Designing a minibinder against RfaH

How can a small helical protein cover a surface that mixes aromatic and aliphatic side chains with positively charged arginines? Nonpolar groups need close-fitting partners, while charges shielded from water need compensation. The target posing this problem is the transcriptional antiterminator RfaH from Ectothiorhodospiraceae.

Target sequence: MQQWYVVRCKPREDERAEMQLGNQEYEVYRPLARMRRRRGNSVTHRIESLFPGYLFIHLDATQGDWSPIRSTRGVLDLVRFGTYPTPLPDEIIQDLHQREDKDHGWVDLTGASRYQRNQAIRIVDGPFAGHEALFQSHSGQDRVIVLLNIMQQSVRTTVPEGAITQA

Starting binder, 89 residues: SERIKELEKALKKFLEILIKIIEEGKSEELLKELKEVLKEIAKKASKSIMFLIEIVLAIAMDAAGFDIEEVYEIMEEVYEEVEEEEENQ

Computed backbone of the complex, before any changes:
């Protein structure tokens, strides 16, 4: 059964990792964002990894050997809790795709979408209420808002994942 | 539920620590607080939520001028300690 897993890339080698894994015919997903970059008095738009240092790979972990993935140029390792790579629910990947522009396939963050910020503000009773403003001066603000929205939705819908509170 | 409320409280604390690191720079005290809250979250959250938290940490630490390898090291320590505690239970 194929599931999604998280790949850690070597620093600034996201594109290499994506290309080299794809050349081995793995199904990979590196979500992209259209970003505003201010340079002095001018603003440019750039397409960058939505999550620099990370991409997702769709594979069957029960097939055994992870060595071809770990030995791929640009790849550091798969993210795991201790011994086993941990799957990411399909719903998170589906949510990321739903945020993508239908024609271009990237998440448009050039407007610092008021809708995405308003969604975080509208979840005002959530753990992240009132904190998004502190990220305003950093290029990663909109990326963080996307992830915070996904996490709050997942927390509200997926808490019963077994005996997580045995202490 | 009470578990959801406790998880949300820990997530809020995590975000507050990230903001301090961005504003003040990292310190041994802030990194210790960060690791403690990450372990608390990892006991309550699904493993997939922890991956999202890792990516949030990576974005925040980059904004604070730190290398992504530091994020990888922090998270590996957290994941290993959480797995070790689960085996002892």
């Amino acid at each position: 059964m194929q599931q999604w897993y998280v790949v850690r890339c070597k620093p600034r080698e996201d594109e290499r990792a994506e290309m080299q894994l794809g050349n081995q015919e793995y199904e990979v997903y590196r979500p992209l964002a259209r970003m505003r970059r201010r340079r002095g008095n001018s603003v440019t738009h750039r397409i960058e990894s939505l999550f620099p240092g990370y991409l997702f790979i769709h594979l069957d972990a029960t097939q055994g050997d992870w060595s071809p993935i770990r030995s791929t140029r640009g790849v550091l390792d798969l993210v795991r809790f201790g011994t086993y790579p941990t799957p990411l629910p399909d719903e998170i990947i589906q949510d990321l795709h739903q945020r993508e522009d239908k024609d271009h396939g990237w998440v448009d963050l050039t407007g610092a979408s008021r809708y995405q910020r308003n969604q975080a503000i509208r979840i005002v009773d959530g753990p992240f209420a009132g904190h998004e403003a502190l990220f305003q001066s950093h290029s990663g603000q909109d990326r963080v808002i996307v992830l915070l929205n996904i996490m709050q939705q997942s927390v509200r819908t997926t808490v019963p994942e077994g005996a997580i509170t045995q202490a | 539920s009470e578990r959801i409320k406790e998880l949300e409280k820990a997530l809020k604390k995590f975000l507050e620590i990230l903001i301090k690191i961005i504003e003040e720079g990292k310190s041994e005290e802030l990194l210790k607080e960060l690791k403690e809250v990450l372990k608390e979250i990892a006991k309550k959250a699904s493993k997939s939520i922890m991956f999202l938290i890792e990516i949030v940490l990576a974005i925040a630490m980059d904004a604070a001028g730190f290398d992504i390898e530091e994020v990888y090291e922090i998270m590996e320590e957290v994941y290993e300690e959480v797995e070790e505690e689960e085996e002892n239970q």

All structures and outcomes here are computed predictions, and none comes from an experiment.

Binder helix 3 lies across the target's nonpolar surface from F81 to L147 and M151. Helix 1 runs past target P127 and F128, and helix 4 passes target R8. Each step alters the parent sequence, meaning the best design so far, and is compared with it.

Q: What happens when binder helix 1 receives E8Y and L11Y together?

A: The pair is predicted to weaken binding greatly. In the parent, E8 rests on target P127 and forms a salt bridge with R156, while L11 touches P127 and F128. The variant has no reliable modelled placement. Lost charge or crowding by the rings could be responsible, and this step cannot separate them.

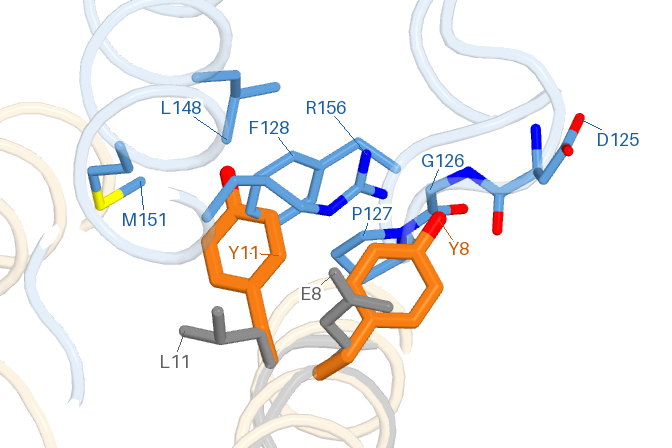
E8Y and L11Y overlaid on the parent's pose near target P127, F128 and R156, with old side chains gray, new ones orange and target residues blue. These views use one predicted model apiece and draw its polar contacts as dashes; only those that persist from model to model count as bonds in the text.

Q: How does K47G, in binder helix 3, affect the design?

A: It is computed to be unfavorable. Lysine lies against target F81 and T86, which glycine hardly reaches. Binder F51 gains contacts with target F56 and L88, but helix 1 loses some with V155 and H131. Lysine's hydrocarbon stem probably provides useful packing, and glycine may also loosen the helix.

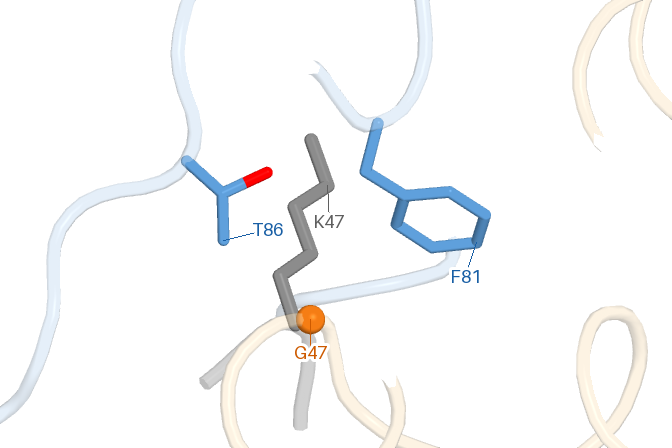
K47G beside target F81 and T86.

Q: What follows from E23S in binder helix 1?

A: The variant is a far poorer predicted binder, with no dependable position on the target. E23 only grazes target L134, so its contacts do not explain the result. Glutamate may support the binder's own helical structure better than serine.

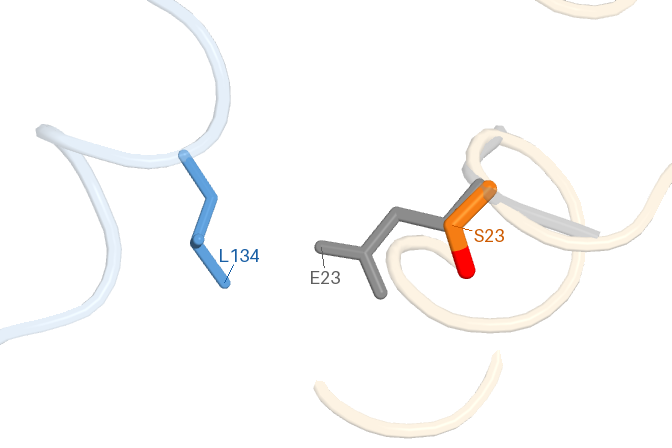
E23S overlaid on the parent's pose near target L134.

Q: How does the binder fare with E8M and K47Y?

A: Together they are computed to be strongly unfavorable, and the complex cannot be modelled with confidence. Methionine cannot reproduce the salt bridge from E8 to target R156, and tyrosine puts a rigid ring where flexible K47 meets target F81 and T86. Either substitution could contribute.

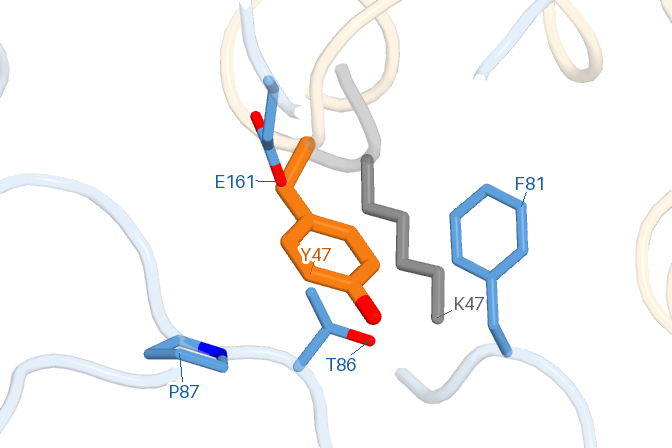
K47Y overlaid on the parent's pose near target F81, T86 and P87.

Q: What does E83N do in binder helix 4?

A: Predicted binding is essentially unchanged. Both side chains touch target G82, suggesting that this contact needs no negative charge. Binder E16 and I19 lose contact with target H131 at no evident cost. The parent sequence stays.

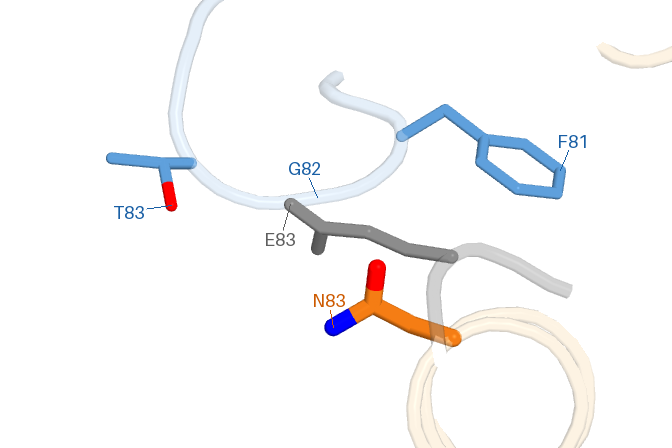
E83N near target F81, G82 and T83.

Q: What comes of combining L52F in binder helix 3 with E69S in helix 4?

A: The combination is predicted to weaken binding sharply. L52 normally nestles against target I92 and M151, and E69 touches P11, but the variant finds no trustworthy placement. Phenylalanine may be too bulky for the leucine's space, although serine's shorter reach could matter too.

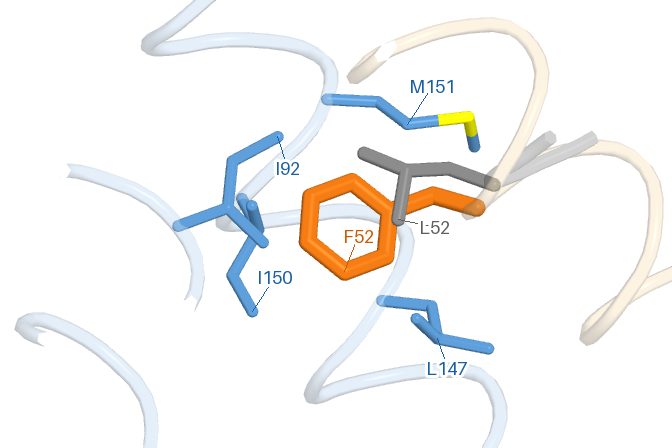
L52F overlaid on the parent's pose near target I92, L147, I150 and M151.

Q: What is the effect of A60V in binder helix 3 together with E76D in helix 4?

A: This variant is a better predicted binder. A60 has no consistent target contact, whereas valine just brushes V144. The shorter aspartate keeps the salt bridge to target R8 but gives up glutamate's packing against it. Contacts from binder E16 and I19 to target H131, and from binder I68 to target P11, also disappear. Added nonpolar bulk or a better-placed charge might help, but neither is tested alone. Both substitutions enter the parent sequence.

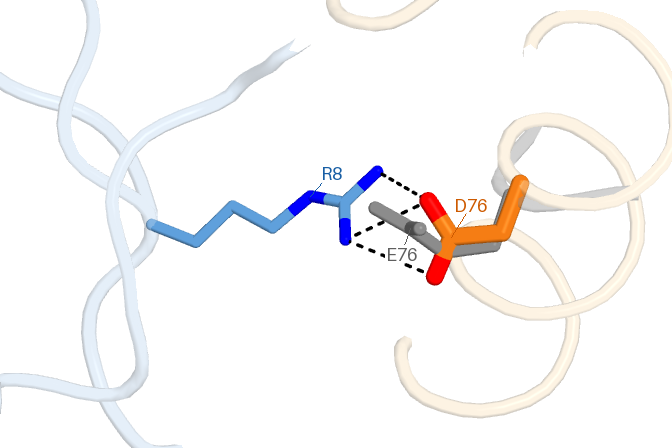
E76D beside target R8.

Q: With V60 and D76 in place, how do binder substitutions I4W and K44L fare?

A: They are computed to be highly unfavorable, leaving the binding arrangement uncertain. I4, in helix 1, touches target V159 in the starting model, and tryptophan may be too large there. K44, in helix 2, makes no lasting target contact, so leucine might act through the binder's fold. Their separate effects are unknown.

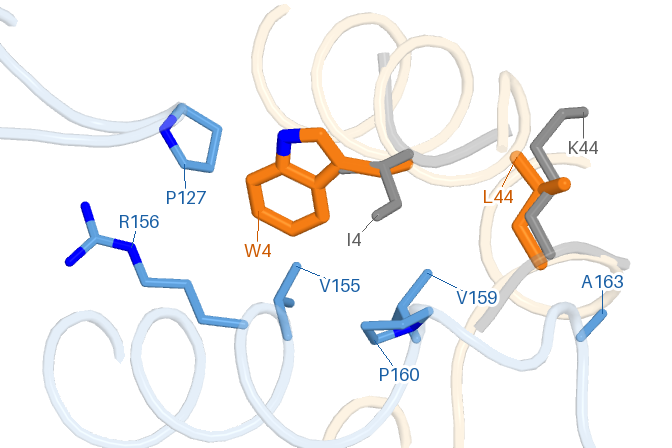
I4W and K44L overlaid on the parent's pose, with target V155, R156 and V159 among the residues drawn.

Q: What does S48H do in binder helix 3?

A: It is predicted to strengthen binding. Serine touches target P89, while histidine keeps that contact, reaches L88 and forms a hydrogen bond with S154. Binder I19 also regains target H131. A ring bearing polar nitrogens plausibly suits this spot, where nonpolar side chains adjoin a hydroxyl group. H48 joins the parent sequence.

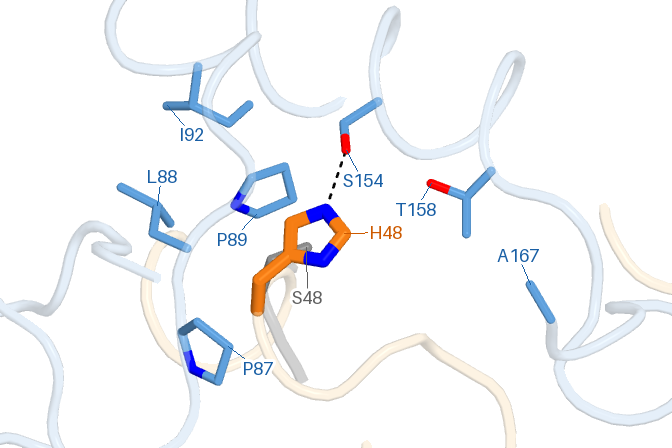
S48H near target L88, P89 and S154.

Q: How does K12R, in binder helix 1, compare with this parent?

A: It is computed to be about neutral. Arginine retains lysine's contact with target P127 and adds hydrogen bonds to the backbone of G126 and P127. Such bonds may do little more than replace those to water. The parent keeps K12.

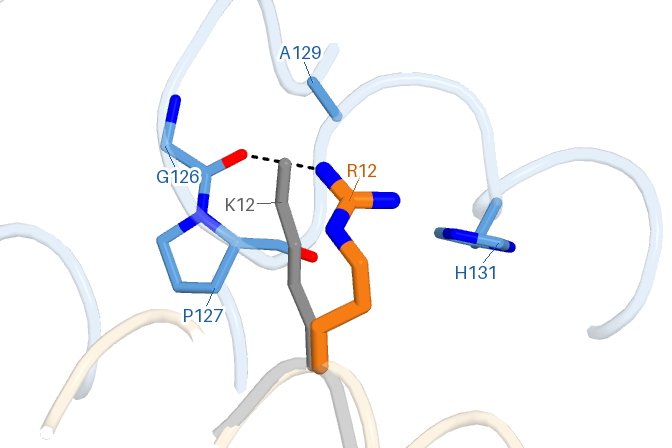
K12R beside target G126 and P127.

Q: What happens with E8F in binder helix 1 and I53S in helix 3?

A: The result is a much poorer predicted binder, for which no convincing complex emerges. Phenylalanine lacks the charge that pairs E8 with target R156, and small, polar serine is an unlikely replacement for I53 against target M151. Both losses are plausible causes.

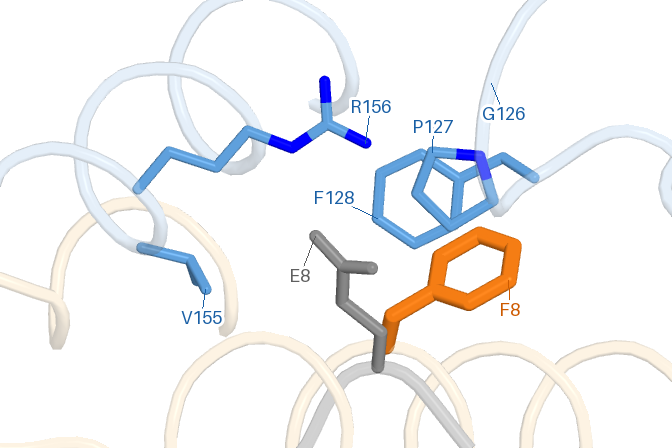
E8F overlaid on the parent's pose near target P127, F128 and R156.

Q: What does binder substitution L11M change?

A: Predicted binding stays about level. Leucine sits against target F128, whereas methionine makes only glancing contact with M151. Binder V56 gains target V144, while binder K12 and L15 lose P127 and F128, respectively. The interface seems to accommodate a flexible nonpolar side chain here without benefiting, and L11 remains.

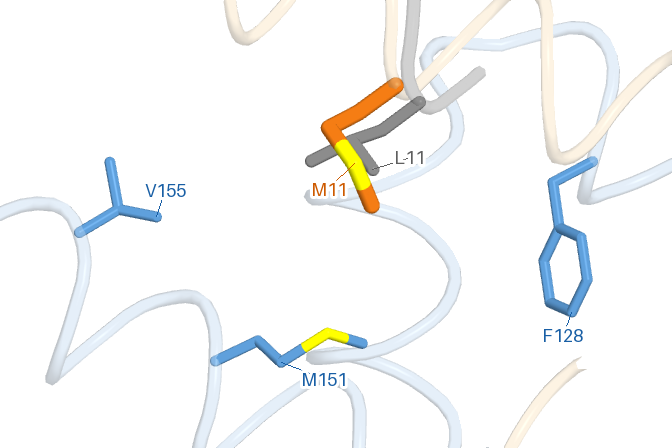
L11M near target F128, M151 and V155.

Q: What is the result of Y72F in binder helix 4?

A: The variant is a comparable predicted binder. Removing the hydroxyl removes a hydrogen bond to the backbone of target C9, and binder I19 slips away from target H131. The ring still lies against target R8 and L76, which suggests that its packing matters more than the hydroxyl. The parent retains Y72.

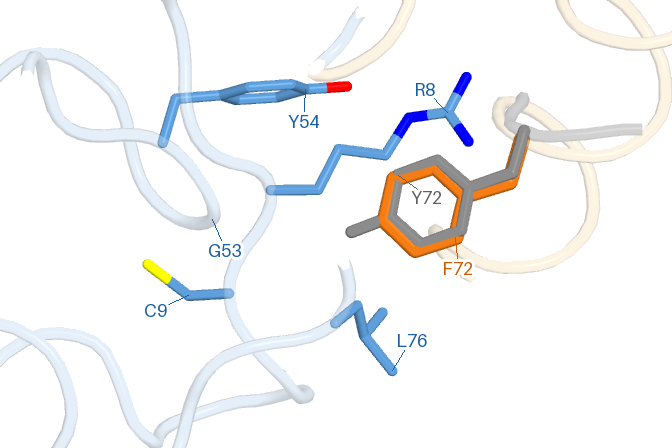
Y72F near target R8, C9 and L76.

Q: How does binder substitution E8V fare on its own?

A: It is predicted to weaken binding severely, and the binder can no longer be placed reliably. Valine is short and uncharged, so it cannot bridge to target R156 as glutamate does from beside P127. This step isolates position 8. Loss of the salt bridge is a likely cause, and it also fits the tyrosine, methionine and phenylalanine variants.

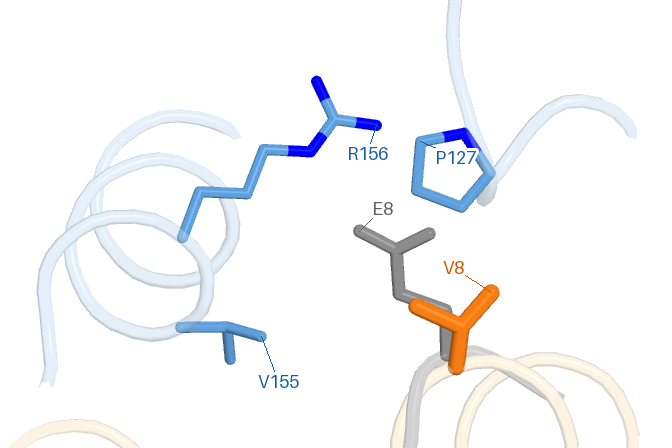
E8V overlaid on the parent's pose near target P127, V155 and R156.

Q: What follows from E8L together with A58V in binder helix 3?

A: The pair is computed to be very unfavorable, with no well-supported binding geometry. Leucine suits helices better than valine but likewise offers target R156 no charge. Valine at 58 could also crowd target Y54, which alanine touches, though its own effect cannot be separated.

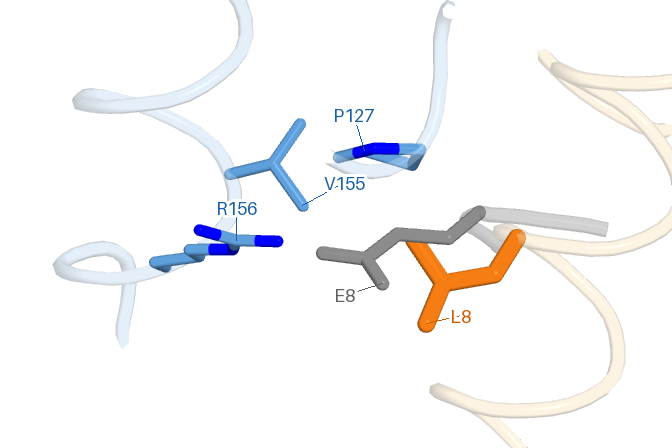
E8L overlaid on the parent's pose near target P127, V155 and R156.

The best design overall carries S48H, A60V and E76D. It is a better predicted binder than the starting design, and its interface is modelled with confidence.

Final sequence: SERIKELEKALKKFLEILIKIIEEGKSEELLKELKEVLKEIAKKASKHIMFLIEIVLAIVMDAAGFDIEEVYEIMDEVYEEVEEEEENQ

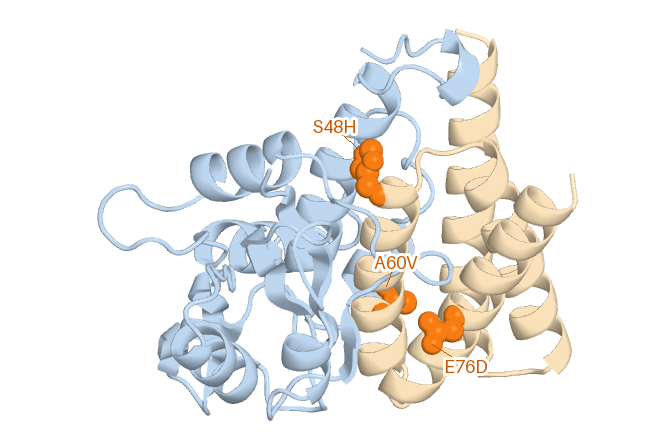
The final complex, with the target pale blue, the binder pale orange and side chains that differ from the start as orange spheres.

The predictions favor a nonpolar core on binder helix 3. Binder F51 meets target V6, V79 and F81; binder I49, L52 and I53 surround target M151; and binder I55, V56 and I59 cover the region of target L147 and V144. Most of these were never varied alone, so their importance is inferred from contacts. At the edge, the predictions favor histidine over serine at binder 48, beside target P89 and S154, and lysine over glycine at binder 47, against target F81.

Around this core, the favored design answers target arginines with acids: binder E8 pairs with R156, and binder E54 and D76 with R8. Either tyrosine or phenylalanine serves at binder 72, either leucine or methionine at 11, and either lysine or arginine at 12. The predictions argue against replacing E8 with an uncharged hydrophobic residue or changing E23 to serine. Extra bulk at binder 4, 11, 47, 52 or 58, and serine at 53 or 69, also call for caution, though these appear only in paired substitutions.